Scientist: How does a binder grip a sheet that exposes greasy side chains right beside charged ones? That is the problem posed by this DUF1876 domain-containing protein from Actinomycetes, and the binder is a nanobody.

The target sequence is: MTDSPRKPKEWTVGVAVDEHEDQTRATAWLVWDERDVTGVGLARRNPKDEDVPVIGDELAVARALSDLARQLLAVTARDIEGVTHEHVASLE

The starting nanobody is: QLQLVESGGGLVQAGGSLRLSCTASGSVDLMGWFRQGPGKEREFVAVIFVSSGRTYYVDSVKGRFTISRDNAKNTLYLQMNSLKSEDTAVYYCAAGTDSSENDFYWGKGTRVTVSS

Colleague: It has to cover the nonpolar surface while finding partners for the polar groups it buries. All the structures and outcomes here are computed, with the predictions judged at the interface, and none is measured. Numbering runs sequentially along each chain, with no antibody scheme. Each round is compared with the reference, the best design so far.

Scientist: Rate L30I in the binder: does it help, hurt or come out neutral?

Colleague: Neutral, by prediction. Binder Leu30 rests against target Thr27, and isoleucine does the same. Moving the branch of the side chain seems to matter little to this contact, so leucine stays.

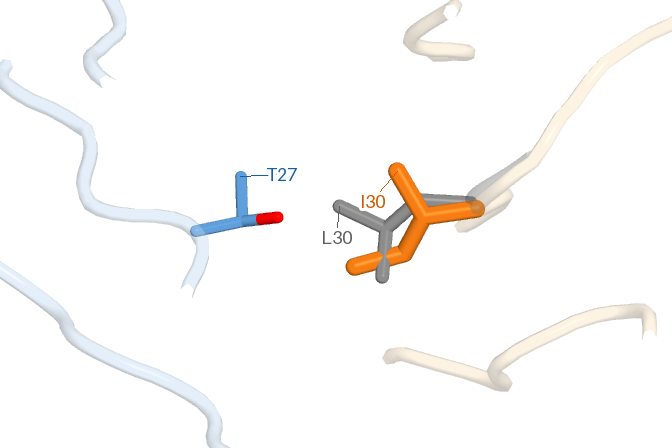
L30I beside target Thr27, with the old side chain gray, the new one orange and target residues blue. Here and below, any dashes link polar atoms that lie close in one sampled model; some don't hold up in repeat predictions, and the text doesn't count them.

Scientist: Does D103T gain or lose affinity relative to the reference?

Colleague: It gains a great deal of predicted affinity and becomes the reference. Binder Asp103 presses against target Asp36, putting two negative charges together. Threonine instead hydrogen-bonds to Asp36, and its backbone bonds to target Thr38. Binder Asn102 also gains hydrogen bonds to the target's Thr38 backbone and Asp67. Relief of the repulsion is probably a major part of the gain.

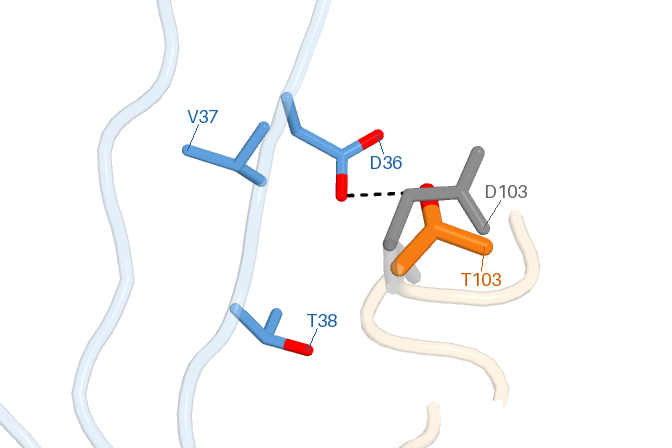
D103T with target Asp36, Val37 and Thr38.

Scientist: After F49G, does the nanobody bind more or less avidly?

Colleague: Far less avidly, the prediction says. Binder Phe49 lies across Ala16, Val17 and Asp18 on a target strand. The glycine variant cannot be placed reliably, so its contacts are unknown, but removing the ring presumably leaves that stretch uncovered.

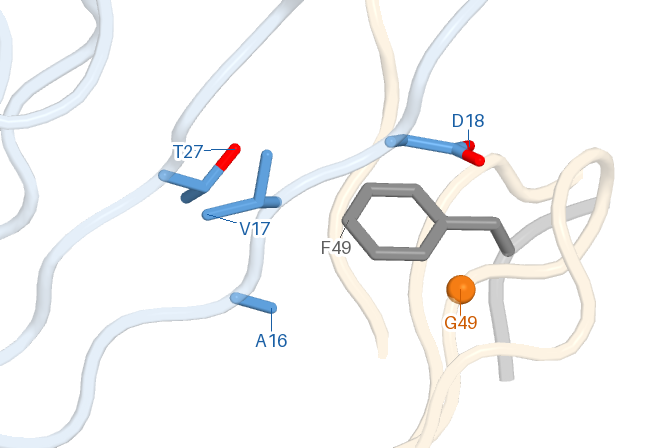
F49G with target Ala16, Val17, Asp18 and Thr27.

Scientist: Does F49I help, hurt or make no difference?

Colleague: It is predicted to hurt badly. Isoleucine still touches target Ala16 and Asp18 but misses Val17. Binder Ser51 switches its hydrogen bond from target His20 to Asp18, binder Arg54 loses its salt bridge to Asp18, and binder Asn102 loses a bond to the target's Thr38 backbone. Being hydrophobic is apparently insufficient without the ring's reach and flat shape.

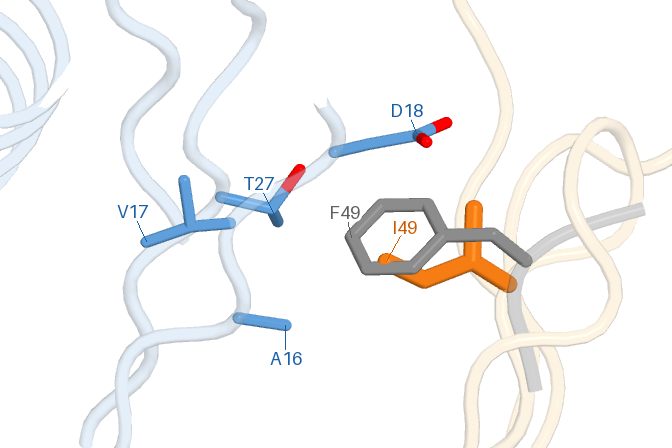
F49I with target Ala16, Val17, Asp18 and Thr27.

Scientist: Is affinity gained or lost with D29E?

Colleague: Neither, as modelled. Binder Asp29 forms a salt bridge with target Arg25, while the longer glutamate finds no lasting partner. That suggests the bridge contributes little, as is common when water competes for the charges.

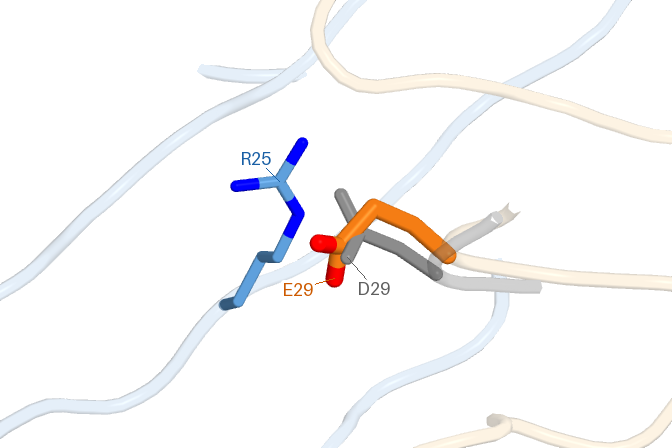
D29E beside target Arg25.

Scientist: With T103R, is binding tighter or looser?

Colleague: Predicted binding looks unchanged. Arginine keeps the backbone hydrogen bond to target Thr38 but drops threonine's bond to target Asp36. Since two such different residues rank alike, being rid of the negative charge probably matters most here. Threonine stays.

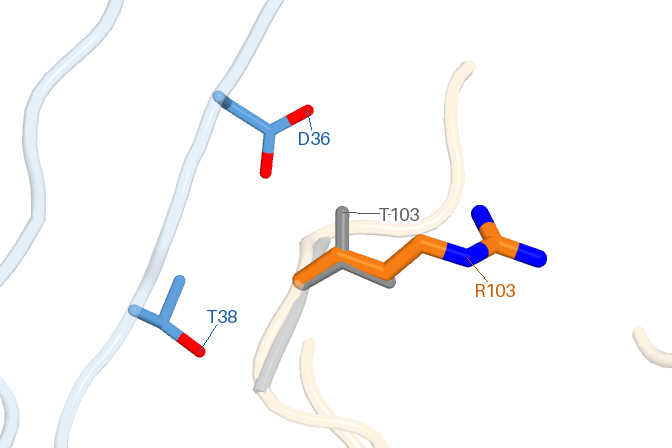
T103R with target Asp36 and Thr38.

Scientist: How would you rate S52N?

Colleague: It hurts greatly in the prediction. Binder Ser52 hydrogen-bonds to target Asp18, and the asparagine variant has no trustworthy bound arrangement. A small hydroxyl may fit where a longer amide cannot, though that is an inference.

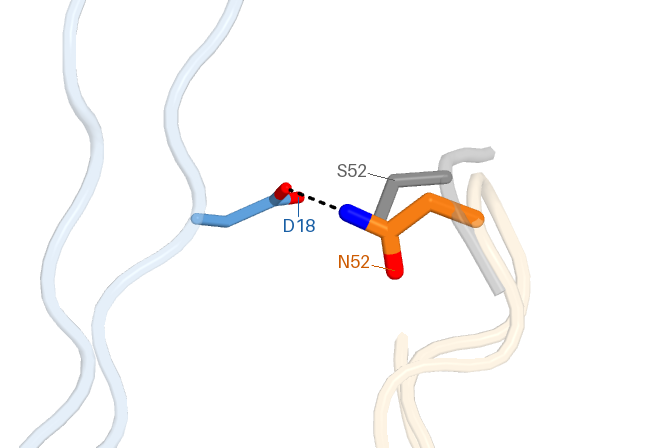
S52N beside target Asp18.

Scientist: Does the T97S substitution raise or lower affinity?

Colleague: Neither is expected. Binder Thr97 only grazes target Arg25, as does serine, so the lost methyl group seems to do little at the interface.

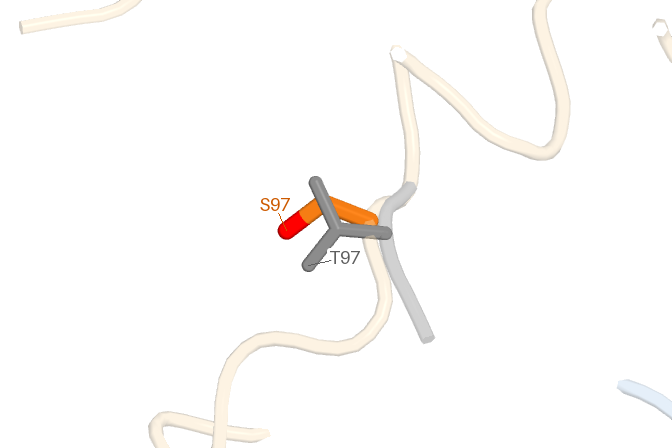
Close-up of T97S in the binder.

Scientist: After N102L, is the target held more or less avidly?

Colleague: Less avidly, as computed. Binder Asn102 pairs backbone to backbone with target Thr38, while its amide bonds to that residue's backbone and to Asp67 and Gln71 on a target helix. Leucine keeps the backbone pairing and contact with Gln71, but its side chain cannot hydrogen-bond. Binder Thr103 also loses its bonds to target Asp36 and Thr38, merely resting against Asp36. The amide appears to support a polar network.

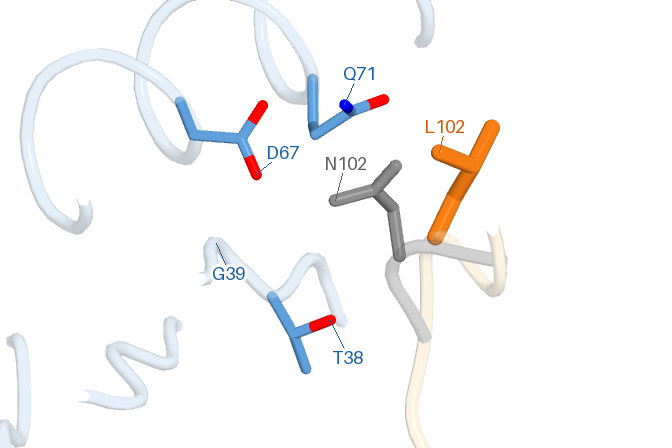
N102L with target Thr38, Gly39, Asp67 and Gln71.

Scientist: Is F49N helpful, harmful or neutral?

Colleague: Very harmful, by prediction. No dependable pose emerges to compare with phenylalanine's cover of target Ala16, Val17 and Asp18. A small polar amide is probably a poor replacement for that broad surface, consistent with the glycine and isoleucine results.

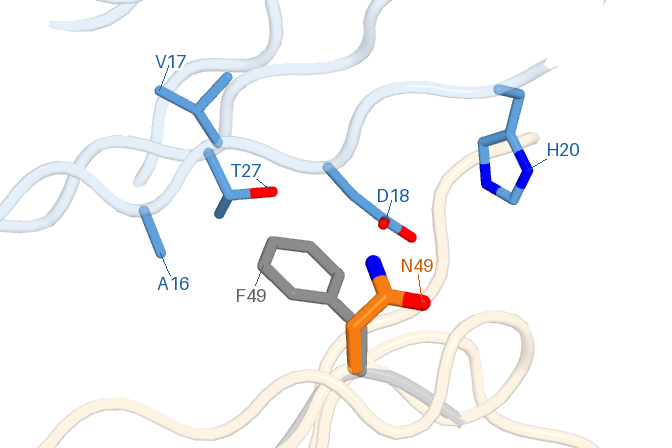
F49N laid onto the earlier design's pose, with target Ala16, Val17, Asp18, His20 and Thr27.

Scientist: Does N102F gain or lose affinity?

Colleague: It loses predicted affinity. Like leucine, phenylalanine preserves the backbone pairing with target Thr38 and leans on target Gln71, but forfeits the amide's bonds to Thr38, Asp67 and Gln71. A larger nonpolar surface apparently does not make up for them.

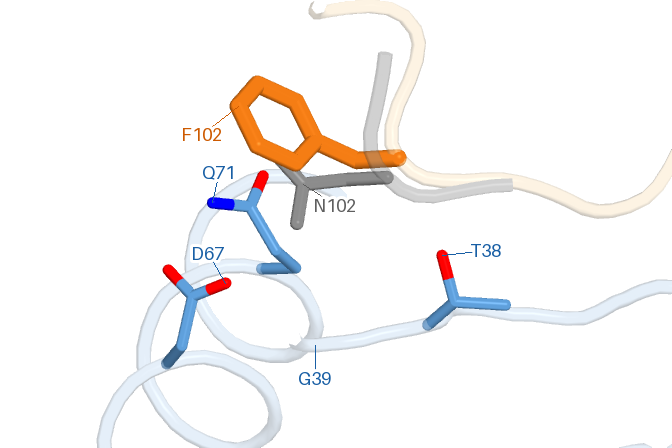
N102F with target Thr38, Gly39, Asp67 and Gln71.

Scientist: Is binding stronger or weaker after F104Y?

Colleague: Much weaker, in the model. Binder Phe104 nestles against target Trp29, Asp36 and Thr38, and its backbone bonds to Asp36. Tyrosine adds only a hydroxyl, yet the variant's placement is uncertain. Perhaps that group has no room, or would be buried without a partner.

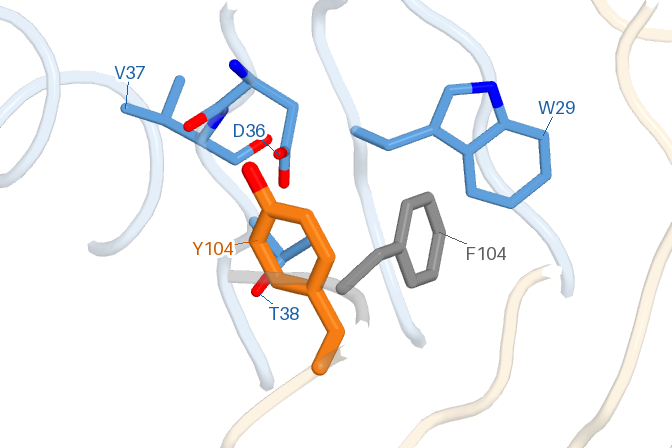
F104Y laid onto the earlier design's pose, with target Trp29, Asp36, Val37 and Thr38.

Scientist: Does F104V help or hurt?

Colleague: It is predicted to hurt severely. Again there is no reliable bound structure, but valine is probably too short to span target Trp29, Asp36 and Thr38 as the ring does. Together with tyrosine, it suggests a close fit around phenylalanine.

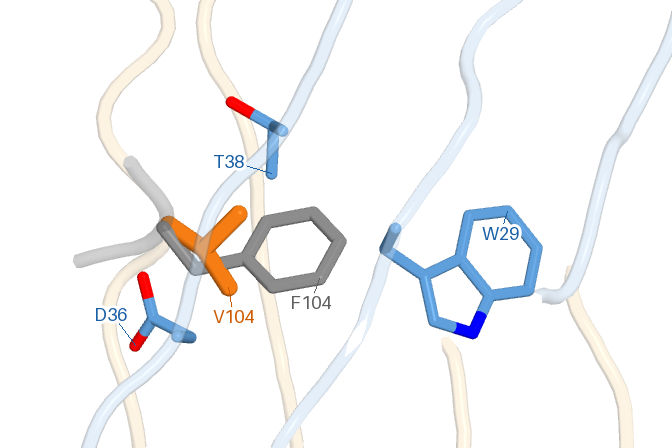
F104V with target Trp29, Asp36 and Thr38.

Scientist: Does V47W add affinity or cost it?

Colleague: It costs a great deal of computed affinity. Binder Val47 just brushes target Ala16 and Trp29. Tryptophan makes fuller contact with Trp29, but binder Arg54 loses its salt bridge to target Asp18. The bulky indole may push the neighboring surfaces out of alignment.

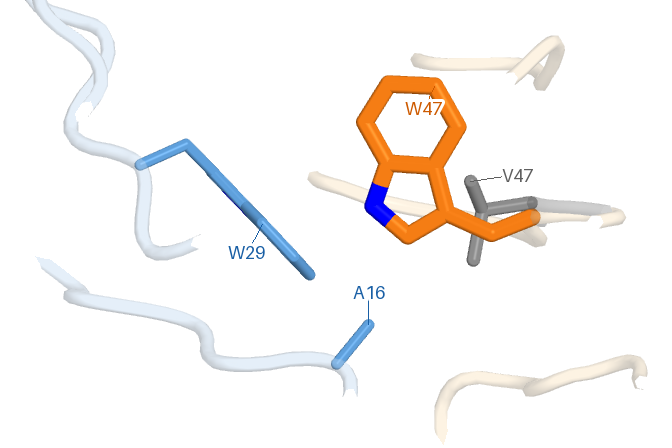
V47W with target Ala16 and Trp29.

Scientist: After D29Y, does the nanobody bind more or less avidly?

Colleague: More avidly, by prediction, and this becomes the reference. Tyrosine gives up the salt bridge with target Arg25, lies against that residue instead and hydrogen-bonds to target Thr27. Binder Arg54 gains a bond to the target's Glu19 backbone, although binder Asn102 loses its side-chain bonds to target Thr38 and Gln71. A ring with a polar tip seems to suit this spot better than either acid.

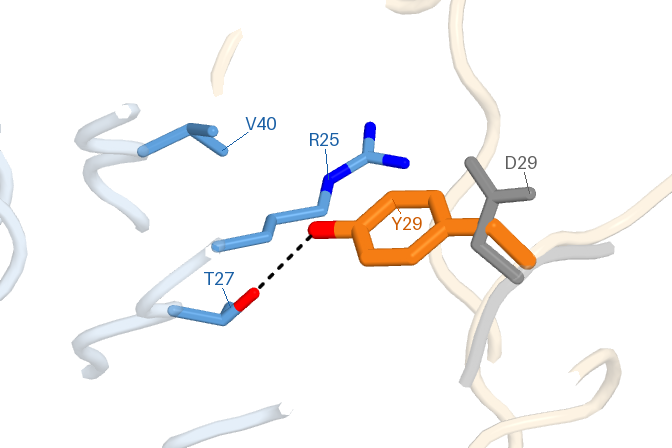
D29Y with target Arg25, Thr27 and Val40.

Scientist: Rate E101P: helpful, harmful or neutral?

Colleague: Helpful, as modelled, so it is carried forward. Binder Glu101 has no consistent target contact, whereas with proline the backbone hydrogen-bonds to target Thr38. Binder Asn102 also recovers its bonds to the target's Thr38 backbone and Gln71. Proline may hold the loop in a suitable shape, though removing a negative charge near an acidic surface could also contribute.

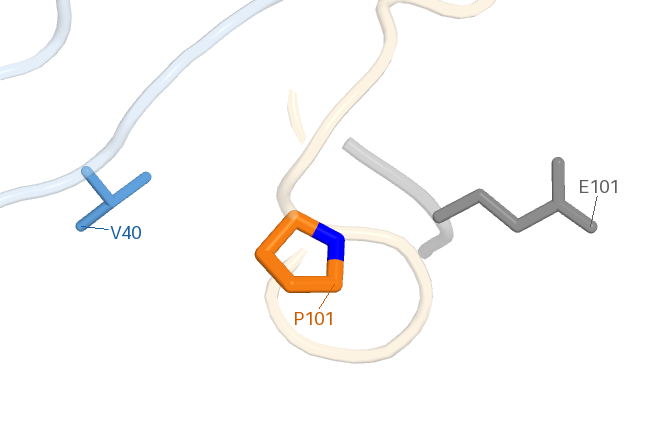
E101P with target Val40, the old binder laid onto the new pose.

Scientist: Does Y56S gain or lose affinity against the reference?

Colleague: Neither, in the prediction. Binder Tyr56 touches target Ala16 and bonds to the backbone of target Val17. Serine keeps no stable contact, and binder Val47 loses the packing it now has against target Trp29. The contacts do not explain why this costs so little. Tyrosine stays.

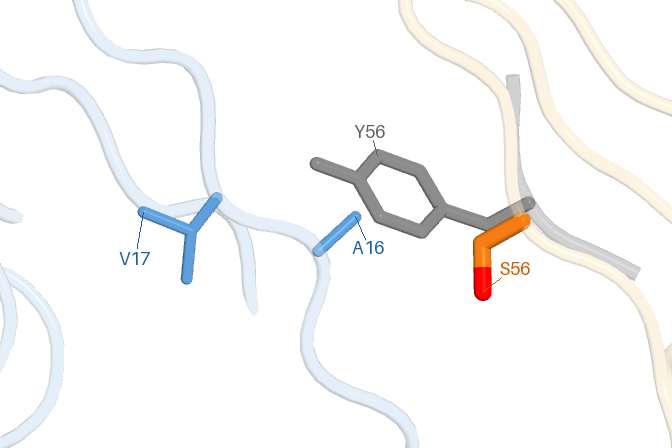
Y56S with target Ala16 and Val17.

Scientist: Which design ranks highest overall?

Colleague: The one carrying D103T, D29Y and E101P. It is predicted to bind far better than the start, and its interface is modelled with confidence.

Its sequence is: QLQLVESGGGLVQAGGSLRLSCTASGSVYLMGWFRQGPGKEREFVAVIFVSSGRTYYVDSVKGRFTISRDNAKNTLYLQMNSLKSEDTAVYYCAAGTDSSPNTFYWGKGTRVTVSS

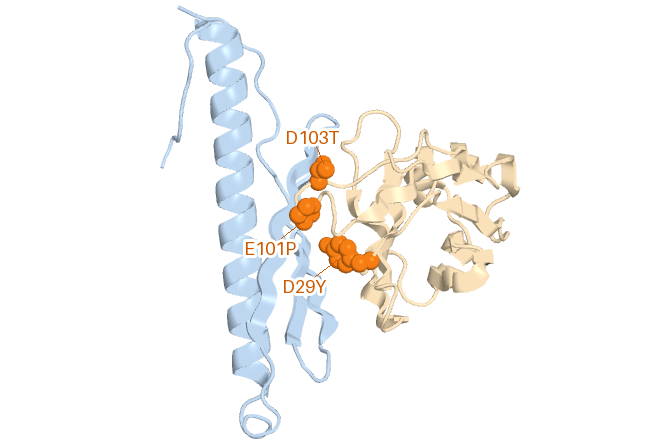
The final complex, with the target pale blue, the binder pale orange and side chains that differ from the start as orange spheres.

Scientist: So what does this target want from a binder?

Colleague: The predictions favor two phenylalanines on the sheet: binder Phe49 over target Ala16 through Asp18, and binder Phe104 against target Trp29 and Thr38. Binder Phe34, Phe44 and Trp106 also cover the patch around target Trp29 and Val31, though no substitution tests them.

Around those rings, they favor well-placed hydrogen bonds: a small serine at binder position 52 for target Asp18, an asparagine at 102 linking target Thr38 to Asp67 and Gln71, and a tyrosine at 29 for target Arg25 and Thr27. Proline suits binder position 101, and threonine or arginine suits 103. Binder positions 30, 56 and 97 each tolerate the one substitution tried.

They disfavor an acid facing target Asp36, nonpolar replacements for binder Asn102, extra bulk at binder positions 47 and 52, a hydroxyl on binder Phe104, and trading either phenylalanine for a smaller side chain.